# Nanobody candidates against a DUF771 domain-containing protein: substitution notes

The target was a DUF771 domain-containing protein from Limosilactobacillus; the sequence used may be a single domain of it. The binder was a nanobody of 112 residues. Structures and outcomes alike were computed by a model, not measured, so whether any candidate truly binds is unknown.

Target sequence: MQELKVNDHVTVKFDEEVVLVPQAQLEDLVNQSLLGRMWKIQDVAKQLGTSREWVRDQILNNPKFANEIGKLKVQGVVVKGPGRTSPWRFKATEFAKWLDQNMTRFNWDSTK

Starting binder sequence: EVQLVESGGGLVQAGGSLRLSCVASGIDFSSALLAWYRQPPGNERDWVATIFRTITFYADSVKGRFTVSRDNAKNTLYLQMNSLEPEDTATYYCWDYFNNIWGQGTLVTVSS

In silico complex, binder last:
């Protein structure tokens, strides 16, 4: 159990270890962890809490998103070499924003 | 080797029509996800239309004026462009989504 003193009269107890940070600092830390980072499909899957196969099936190979992924390729946010088996890479900051903006459009009921 | 070759571009008067072709080789054409993009002078490539099997999608700016189609026997993707406007002036590219291969482009100029 971890205790954090708020002031002379208030103490908050937690069931697990916690760290308190201002919200703006937390947002900056998250953004800084993404700056200059290129993601692989596994990183996208980890971000979404899914599998690599789910990301391929529901996003990258889904015709519903093909035009949007194509635009991101033109912008350099998504990078893929020629051939179906060439690896996918993603600019983490910009692709994470795209994922967040489109989260309600993904098929979360799919196990694929 | 995978190749896409566009043709059919040229100079056309506003209000006119033009049909672009994209001949593909080295791909499984019937299963391909194919798209048209265009790059206006001094601008980024913009999505125009997509076809996958019998399903088509269009950018709002071209709906009702452009029609994408394919002839699997000839491995050819088409873009029928009607009611052309000067703003349609661009280099038009075809794109194979799954192989991530672009054609070299064909220039369409619409004069007022």
């Amino acid at each position: 159990m971890q205790e954090l003193k708020v002031n002379d009269h208030v103490t908050v107890k937690f069931d697990e270890e916690v760290v308190l940070v201002p919200q703006a600092q937390l947002e900056d830390l998250v953004n800084q962890s993404l700056l200059g980072r290129m993601w692989k499909i596994q990183d996208v899957a980890k971000q979404l809490g899914t599998s690599r196969e789910w990301v391929r099936d529901q996003i990258l190979n889904n015709p519903k998103f093909a035009n949007e992924i194509g635009k991101l390729k033109v912008q350099g946010v998504v990078v893929k070499g020629p051939g179906r088996t060439s690896p996918w890479r993603f600019k983490a900051t910009e692709f994470a924003k795209w994922l967040d903006q489109n989260m309600t459009r993904f098929n979360w009921d799919s196990t694929k | 080797e995978v190749q896409l070759v566009e043709s059919g571009g040229g100079l056309v008067q506003a209000g006119g029509s033009l049909r672009l072709s994209c001949v593909a080789s080295g791909i499984d054409f019937s299963s391909a996800l194919l798209a048209w993009y265009r790059q206006p002078p001094g601008n980024e490539r913009d999505w125009v239309a997509t076809i996958f099997r019998t399903i088509t999608f269009y950018a709002d700016s071209v709906k009702g004026r452009f029609t994408v189609s394919r002839d699997n026997a000839k491995n050819t993707l088409y873009l029928q462009m009607n009611s052309l406007e000067p703003e349609d002036t661009a280099t038009y590219y075809c794109w194979d989504y799954f192989n991530n291969i672009w054609g070299q482009g064909t220039l369409v100029t619409v004069s007022s």

Residues are numbered sequentially along each chain as shown, not by an antibody numbering scheme.

The site on the target combined a helical stretch, from Leu60 to Val74, with loop residues between Val78 and Trp88. It offered greasy surface (Leu60, Pro63, Ala66, Ile69, Val74, Val78, Trp88), polar asparagines (Asn61, Asn67) and a good deal of positive charge (Lys71, Lys73, Lys80, Arg84). In the starting model, the binder's CDR3 supplied most of the contacts, Leu33 of CDR1 and Phe52 of CDR2 met the helical side, and framework residues Tyr37, Arg45, Trp47 and Trp102 filled in around Asn67, Gly70 and Val74. Each candidate below was built on the incumbent, meaning the best design up to that point.

1. Assessed Asn99→Gln; the binder was predicted to perform about like the incumbent. Asn99 sits in CDR3, where its backbone shared a hydrogen bond with the backbone of target Gly83. Gln99 kept that bond, and its longer side chain added another to the backbone of target Arg84. The contacts do not show why an extra bond earned no predicted gain. The starting design stayed on as the incumbent.

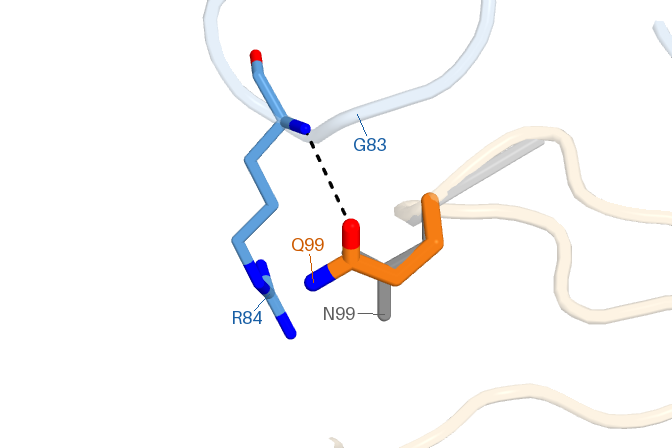
Close-up of Asn99→Gln, with the old side chain in gray, the new one in orange, and target residues Gly83 and Arg84 in blue. In every panel, a dashed line is a polar contact in that particular model; only those that persist from model to model count as bonds in the text.

2. So here was the deal with the Leu33→Phe + Asn100→Trp variant: it was predicted to bind the target much worse. In the incumbent, Leu33 of CDR1 rested against target Pro63 and Ala66. Asn100 of CDR3 touched target Lys73 and Lys80, and its side chain hydrogen-bonded to the backbone of Lys80. The model could not place either new residue reliably. Both substitutions add aromatic bulk, which may have been hard to accommodate together, but the pair cannot say which one did the harm. The incumbent was kept.

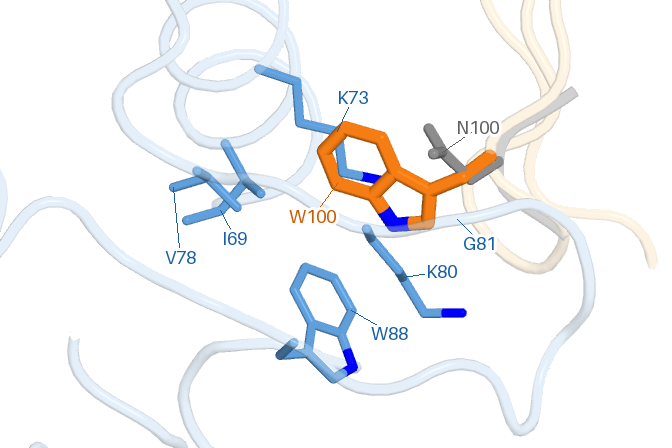
Close-up of Asn100→Trp, laid onto the earlier design's pose, near target residues Ile69, Lys73, Val78, Lys80, Gly81 and Trp88.

3. The model suggested that Leu33→Phe left affinity for the target far lower than before. This was the CDR1 half of the previous pair, tried alone. Leu33 had made a compact greasy contact with target Pro63 and Ala66, and no trustworthy position emerged for Phe33. Phenylalanine is just as greasy but larger, so a shortage of room is a reasonable inference. The substitution was damaging by itself in this background, which says nothing yet about Trp100 by itself. The incumbent did not change.

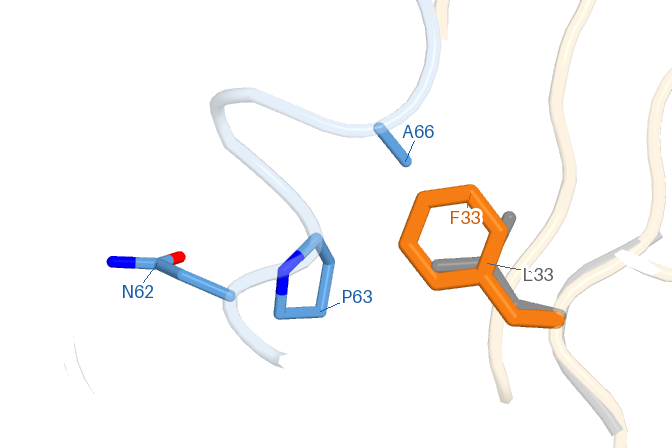
Close-up of Leu33→Phe, laid onto the earlier design's pose, near target residues Asn62, Pro63 and Ala66.

4. Here is what Phe98→Glu did to this binder: by prediction, it lowered affinity sharply. Phe98 lies in CDR3, and its ring covered target Asn61 and Arg84. A glutamate might seem a natural partner for the positive charge of Arg84, yet the model settled on no dependable arrangement for it. The likeliest reason is that the charge did not make up for the lost aromatic surface. The candidate was dropped.

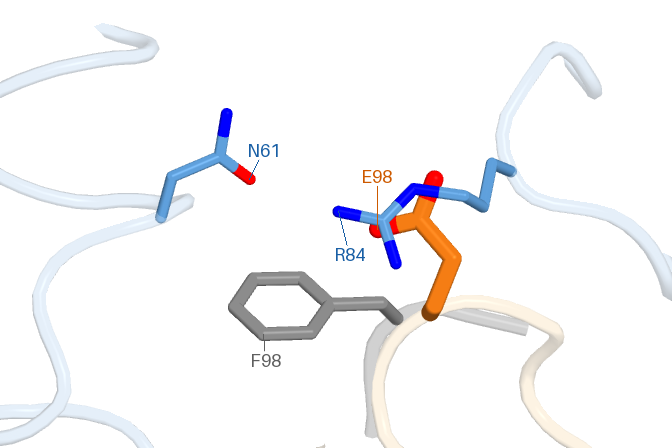
Close-up of Phe98→Glu, laid onto the earlier design's pose, near target residues Asn61 and Arg84.

5. Phe57→Lys + Asn100→Asp likely made the binder far looser than the incumbent, according to the model. Phe57, in CDR2, had no steady contact with the target. Asn100 did, touching target Lys73 and Lys80 and hydrogen-bonding through its side chain to the Lys80 backbone. Aspartate is close to asparagine in size and brings a negative charge towards two lysines, which looks favorable on paper. Neither new residue was placed with confidence, so the contacts do not explain the result, and the blame cannot be divided between the two. The incumbent stood.

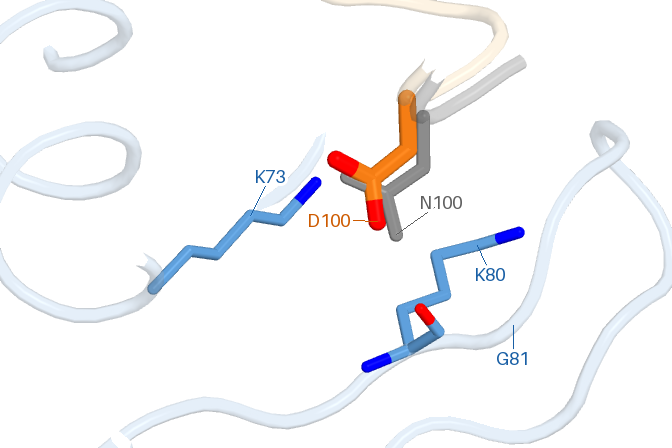
Close-up of Asn100→Asp, near target residues Lys73, Lys80 and Gly81.

6. Looked at Tyr97→Glu. Predicted call: strongly reduced binding. Tyr97 is a CDR3 residue that did two jobs in the incumbent. Its side chain hydrogen-bonded to the backbone of target Leu60, and its ring lay against Leu60, Ala66 and Ile69. Glutamate has no ring and carries a charge, which probably suits such greasy surroundings poorly. The model gave no firm position for it, and the incumbent was retained.

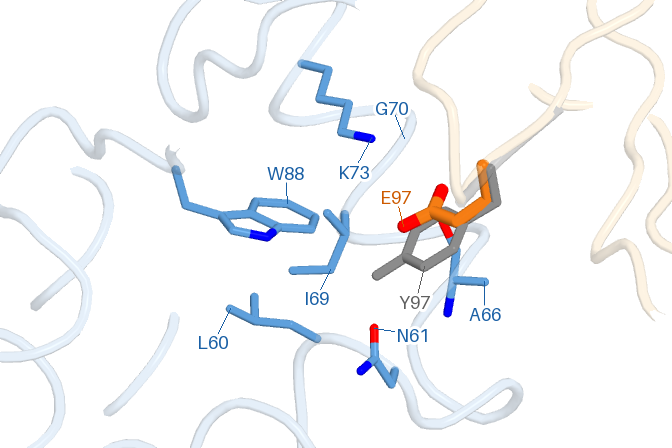
Close-up of Tyr97→Glu, laid onto the earlier design's pose, near target residues including Leu60, Ala66, Ile69 and Lys73.

7. Assessed Thr50→Val + Asn100→Thr; the binder was predicted to underperform the incumbent by a wide margin. Thr50, in CDR2, made only a glancing contact with target Asn67, while Asn100 held its place over Lys73 and Lys80. Valine matches threonine closely in shape but lacks the hydroxyl, and threonine at 100 is shorter than asparagine. Weaker polar contact at one or both positions is possible, but no reliable pose backs that up, and the two effects were not separated. Nothing was carried forward.

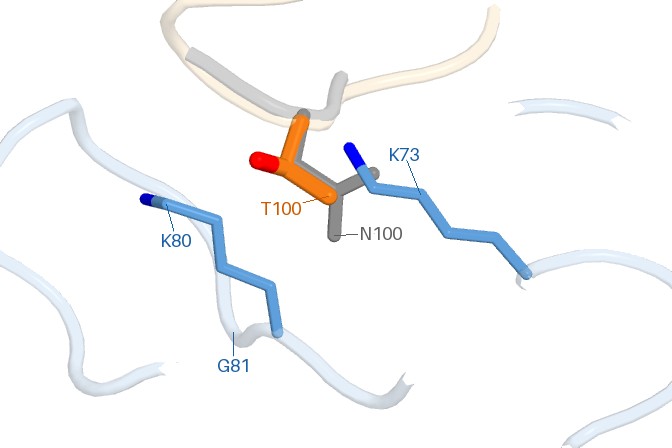
Close-up of Asn100→Thr, laid onto the earlier design's pose, near target residues Lys73, Lys80 and Gly81.

8. So here was the deal with the Thr50→Arg variant: the model had it binding the target much worse. The small Thr50 had only brushed target Asn67, which might suggest a position free to change. Arginine is far longer and positively charged, and no believable placement came out for it. The inference is that this part of CDR2 sits too close to the target for so large a side chain. The incumbent remained the starting design.

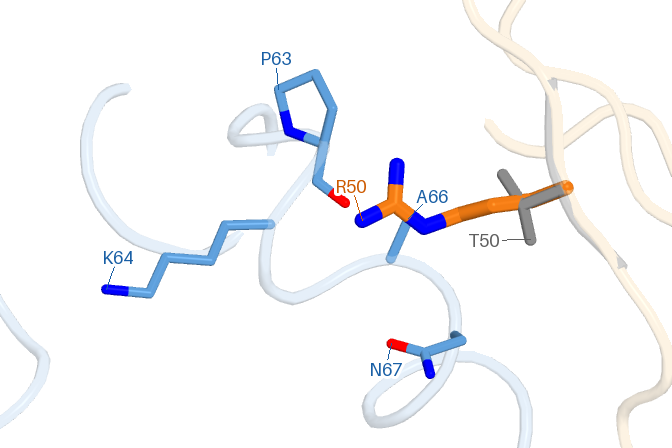
Close-up of Thr50→Arg, laid onto the earlier design's pose, near target residues Pro63, Lys64, Ala66 and Asn67.

9. The model suggested that Asn100→Trp left affinity for the target far higher than before. Asn100 had touched only Lys73 and Lys80. Trp100 covered both of those and also reached target Ile69, Val78 and Trp88, while its side chain still hydrogen-bonded to the Lys80 backbone. Nearby, Thr50 now packed against Asn67 and Trp102 against Lys73, while Trp95 gave up Gly70 and Ile101 gave up Pro82. The broad aromatic surface probably accounts for much of the predicted gain. Since this same substitution had failed alongside Phe33, its effect clearly depended on its neighbors. This candidate became the new incumbent.

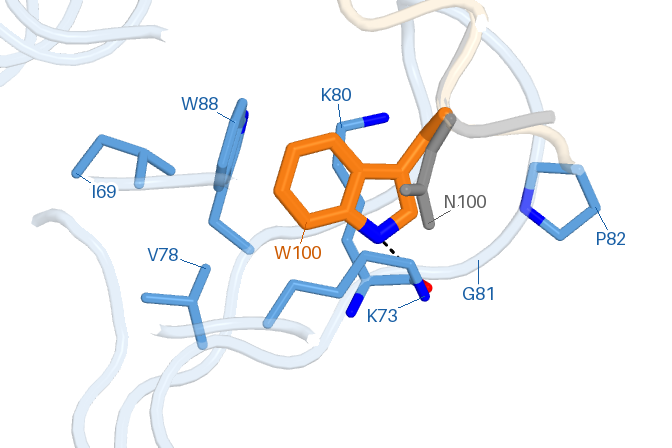
Close-up of Asn100→Trp, near target residues including Ile69, Lys73, Val78, Lys80 and Trp88.

10. Here is what Phe52→Val + Trp100→Glu did to this binder: it was predicted to lower affinity greatly. Phe52, in CDR2, had been resting on target Pro63, and Trp100 was spread over Ile69, Lys73, Val78, Lys80 and Trp88. Valine is smaller than phenylalanine, and glutamate, though opposite in charge to the lysines, cannot replace tryptophan's greasy coverage. Loss of aromatic surface is thus a fair inference, but the model found no steady pose and the two changes were not told apart. The incumbent with Trp100 was kept.

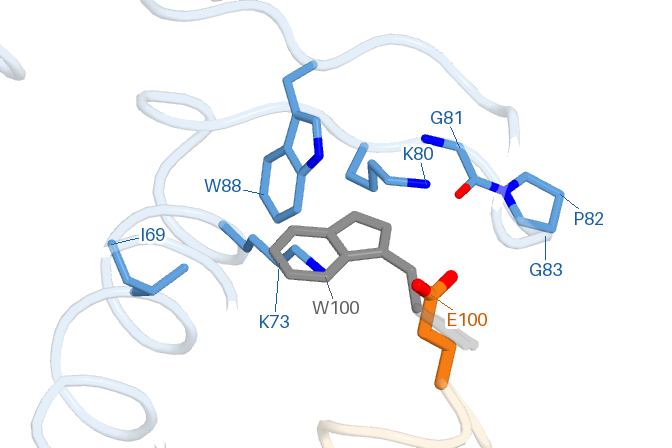
Close-up of Trp100→Glu, near target residues including Ile69, Lys73, Lys80, Pro82 and Trp88.

11. Leu33→Phe + Thr50→Ser likely made the binder tighter than the incumbent, a plain predicted improvement. Leu33 had touched target Pro63 and Ala66; Phe33 kept both and added Asn67. Thr50 had both hydrogen-bonded to Asn67 and packed against it, and Ser50 kept the hydrogen bond alone. Phe33 and Trp100 without Ser50 had been predicted to do badly, so serine appears to be what let them work together, perhaps because it is smaller than threonine and leaves more room. Ser50 without Phe33 was not tried. This candidate became the incumbent.

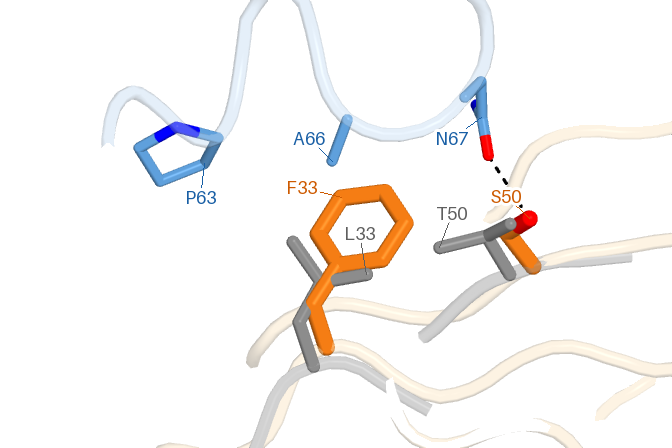
Close-up of Leu33→Phe + Thr50→Ser, near target residues Pro63, Ala66 and Asn67.

12. Looked at Phe52→Ile + Phe57→Gly. Predicted call: severely reduced binding. Both residues belong to CDR2. Phe52 lay against target Pro63, whereas Phe57 made only marginal contact with Asn67. Isoleucine stays greasy but has no flat ring to set against the proline, which may matter here. Glycine removes the side chain at 57 altogether. With neither residue confidently positioned and both changed at once, the cause remains open. The incumbent held.

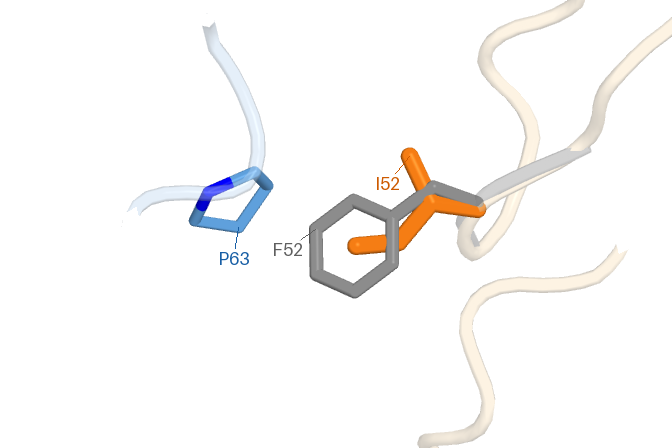
Close-up of Phe52→Ile, laid onto the earlier design's pose, near target residue Pro63.

13. Assessed Asn99→Gln again, this time on the improved background; the binder was predicted to fall far short of the incumbent. In the starting design the same substitution had been neutral. Here Asn99 still shared its backbone-to-backbone hydrogen bond with target Gly83, but the model found no reliable pose for Gln99. One possibility is that the longer side chain had less room beside the bulky Trp100, though the contacts cannot confirm it. Asn99 was retained.

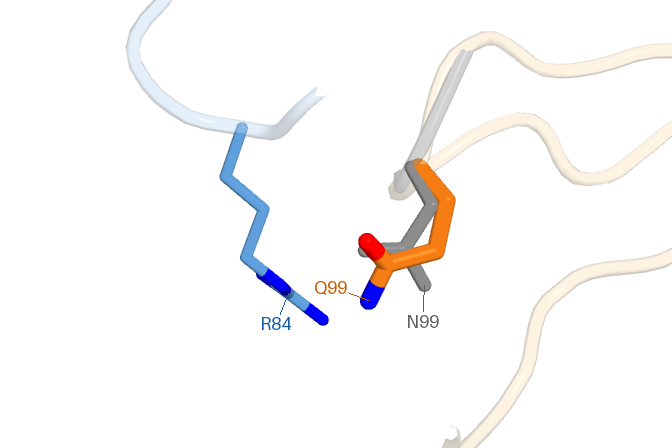
Close-up of Asn99→Gln, laid onto the earlier design's pose, near target residue Arg84.

14. So here was the deal with the Phe57→Gly + Phe98→Tyr variant: it was predicted to bind the target worse, a clear loss but not a drastic one. Phe98 had packed against target Asn61 and Arg84. Tyr98 hydrogen-bonded to Asn61 through its side chain, packed against Lys80, Gly83 and Arg84, and shared a backbone hydrogen bond with Gly83. Gly57 grazed Pro63 where Phe57 had grazed Asn67. The whole pose shifted, however: Phe33 left Asn67 for Asn61 and Asn62, Tyr37 exchanged its Val74 contact for a hydrogen bond to Asn67, and Trp47 lost Lys71. The new local contacts may not have repaid that rearrangement. The incumbent stayed.

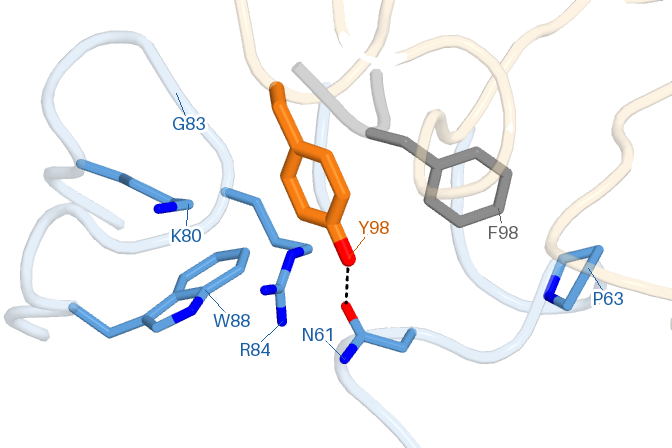
Close-up of Phe98→Tyr, near target residues including Asn61, Pro63, Lys80, Gly83 and Arg84.

15. The model suggested that Tyr97→Leu + Phe98→Pro left affinity for the target far lower than before. These neighbors in CDR3 had worked side by side, with Tyr97 hydrogen-bonding to the Leu60 backbone and packing on Ala66 and Ile69, and Phe98 covering Asn61 and Arg84. Leucine is greasy but cannot make tyrosine's side-chain hydrogen bond, and proline has no aromatic ring. Those losses probably contributed, in proportions this pair cannot reveal. No dependable pose was found, and the candidate was set aside.

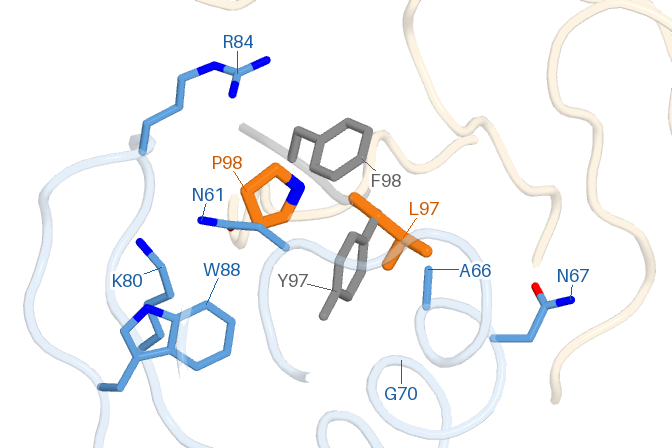
Close-up of Tyr97→Leu + Phe98→Pro, laid onto the earlier design's pose, near target residues including Asn61, Ala66, Asn67, Gly70 and Arg84.

16. Here is what Ser50→Asp + Phe52→Trp did to this binder: it was predicted to lower affinity heavily. Ser50 had hydrogen-bonded to target Asn67 and Phe52 had leaned on Pro63. In the new model the binder sat differently on the target, with Asp50 in a salt bridge with Arg89 and Trp52 packed against Gly36, Met38 and Lys91. A salt bridge and a large aromatic contact are attractive individually, but they apparently did not compensate for leaving the original arrangement. Which substitution drove the move is unknown. The incumbent was unchanged.

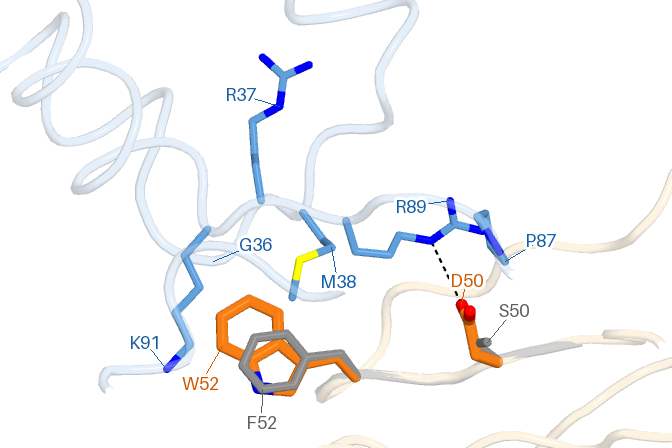
Close-up of Ser50→Asp + Phe52→Trp, with the old binder laid onto the new pose, near target residues including Gly36, Met38, Arg89 and Lys91.

17. Ser50→Asn likely made the binder much looser than the incumbent, in the model's estimate. Ser50 had been hydrogen-bonding to target Asn67. The larger Asn50 turned to Pro63 instead, packing on it and hydrogen-bonding through its side chain to its backbone. The pose shifted too: Phe33 traded Asn67 for Asn61 and Asn62, Tyr37 gained a hydrogen bond to Asn67 but lost Val74, and Trp47 lost Lys71. The extra size at 50 is a plausible trigger, as this was the only substitution. Ser50 was kept.

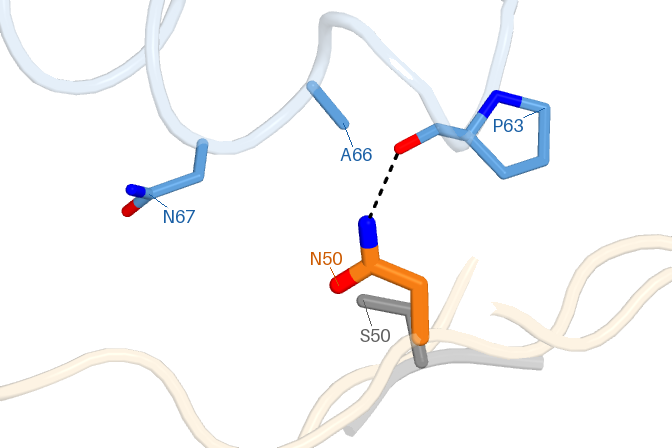
Close-up of Ser50→Asn, with the old binder laid onto the new pose, near target residues Pro63, Ala66 and Asn67.

18. Looked at Phe57→Ile + Phe98→Tyr. Predicted call: greatly reduced binding. Phe57 had only skimmed target Asn67, and Phe98 had covered Asn61 and Arg84. Tyr98 had already appeared beside Gly57, with a milder predicted loss, so Ile57 was the poorer companion of the two. The contacts do not explain why, because neither new residue was placed reliably. The incumbent was not replaced.

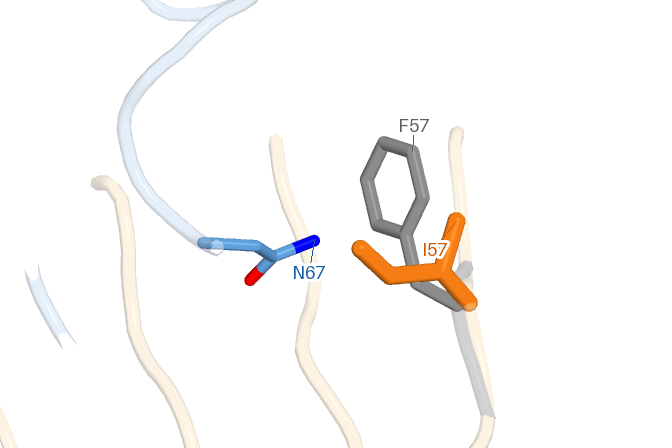
Close-up of Phe57→Ile, laid onto the earlier design's pose, near target residue Asn67.

The overall best was therefore the candidate carrying Leu33→Phe, Thr50→Ser and Asn100→Trp relative to the starting design. It was predicted to bind far better than that start, with moderate confidence in its modelled interface.

Final binder sequence: EVQLVESGGGLVQAGGSLRLSCVASGIDFSSAFLAWYRQPPGNERDWVASIFRTITFYADSVKGRFTVSRDNAKNTLYLQMNSLEPEDTATYYCWDYFNWIWGQGTLVTVSS

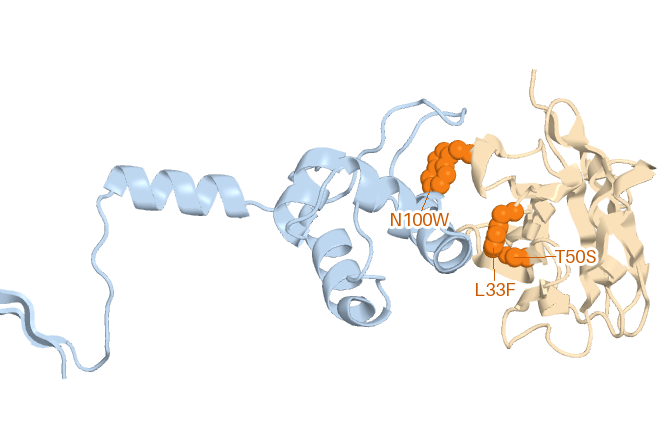
The whole final complex, with the target in pale blue, the binder in pale orange, and the side chains that differ from the start shown as orange spheres.

What this target wants from a binder, as far as these predictions go, is a CDR3 rich in aromatic side chains. Position 100 mattered most clearly: tryptophan was favored for spanning Ile69, Val78 and Trp88 as well as the two lysines, Lys73 and Lys80. Small or acidic replacements there fared badly, though always alongside another substitution. At 97, the predictions favored tyrosine, which joins a hydrogen bond to the Leu60 backbone with greasy contact on Ala66 and Ile69. Glutamate was strongly disfavored there, and leucine failed only as part of a pair. At 98, phenylalanine over Asn61 and Arg84 was the safest choice; glutamate was poor on its own, while tyrosine and proline were never tested alone. Asn99 is best left in place, since glutamine was harmless in the starting design but costly in the improved one.

On the CDR1 and CDR2 side, position 50 called for a small side chain with a hydroxyl that can reach Asn67. Serine suited the final background, while arginine and asparagine were each predicted to be harmful alone. Phenylalanine at 33 was favored only together with Ser50 and Trp100. Phenylalanine at 52, against Pro63, is worth keeping, although every replacement came with a second change. Phe57 touched little, yet no candidate that altered it improved, so its role remains uncertain.

The predictions advise against trusting charge alone: acidic residues near the target's lysines and arginines never helped here. They also favor retesting a substitution whenever its neighbors change, as positions 33 and 99 both showed.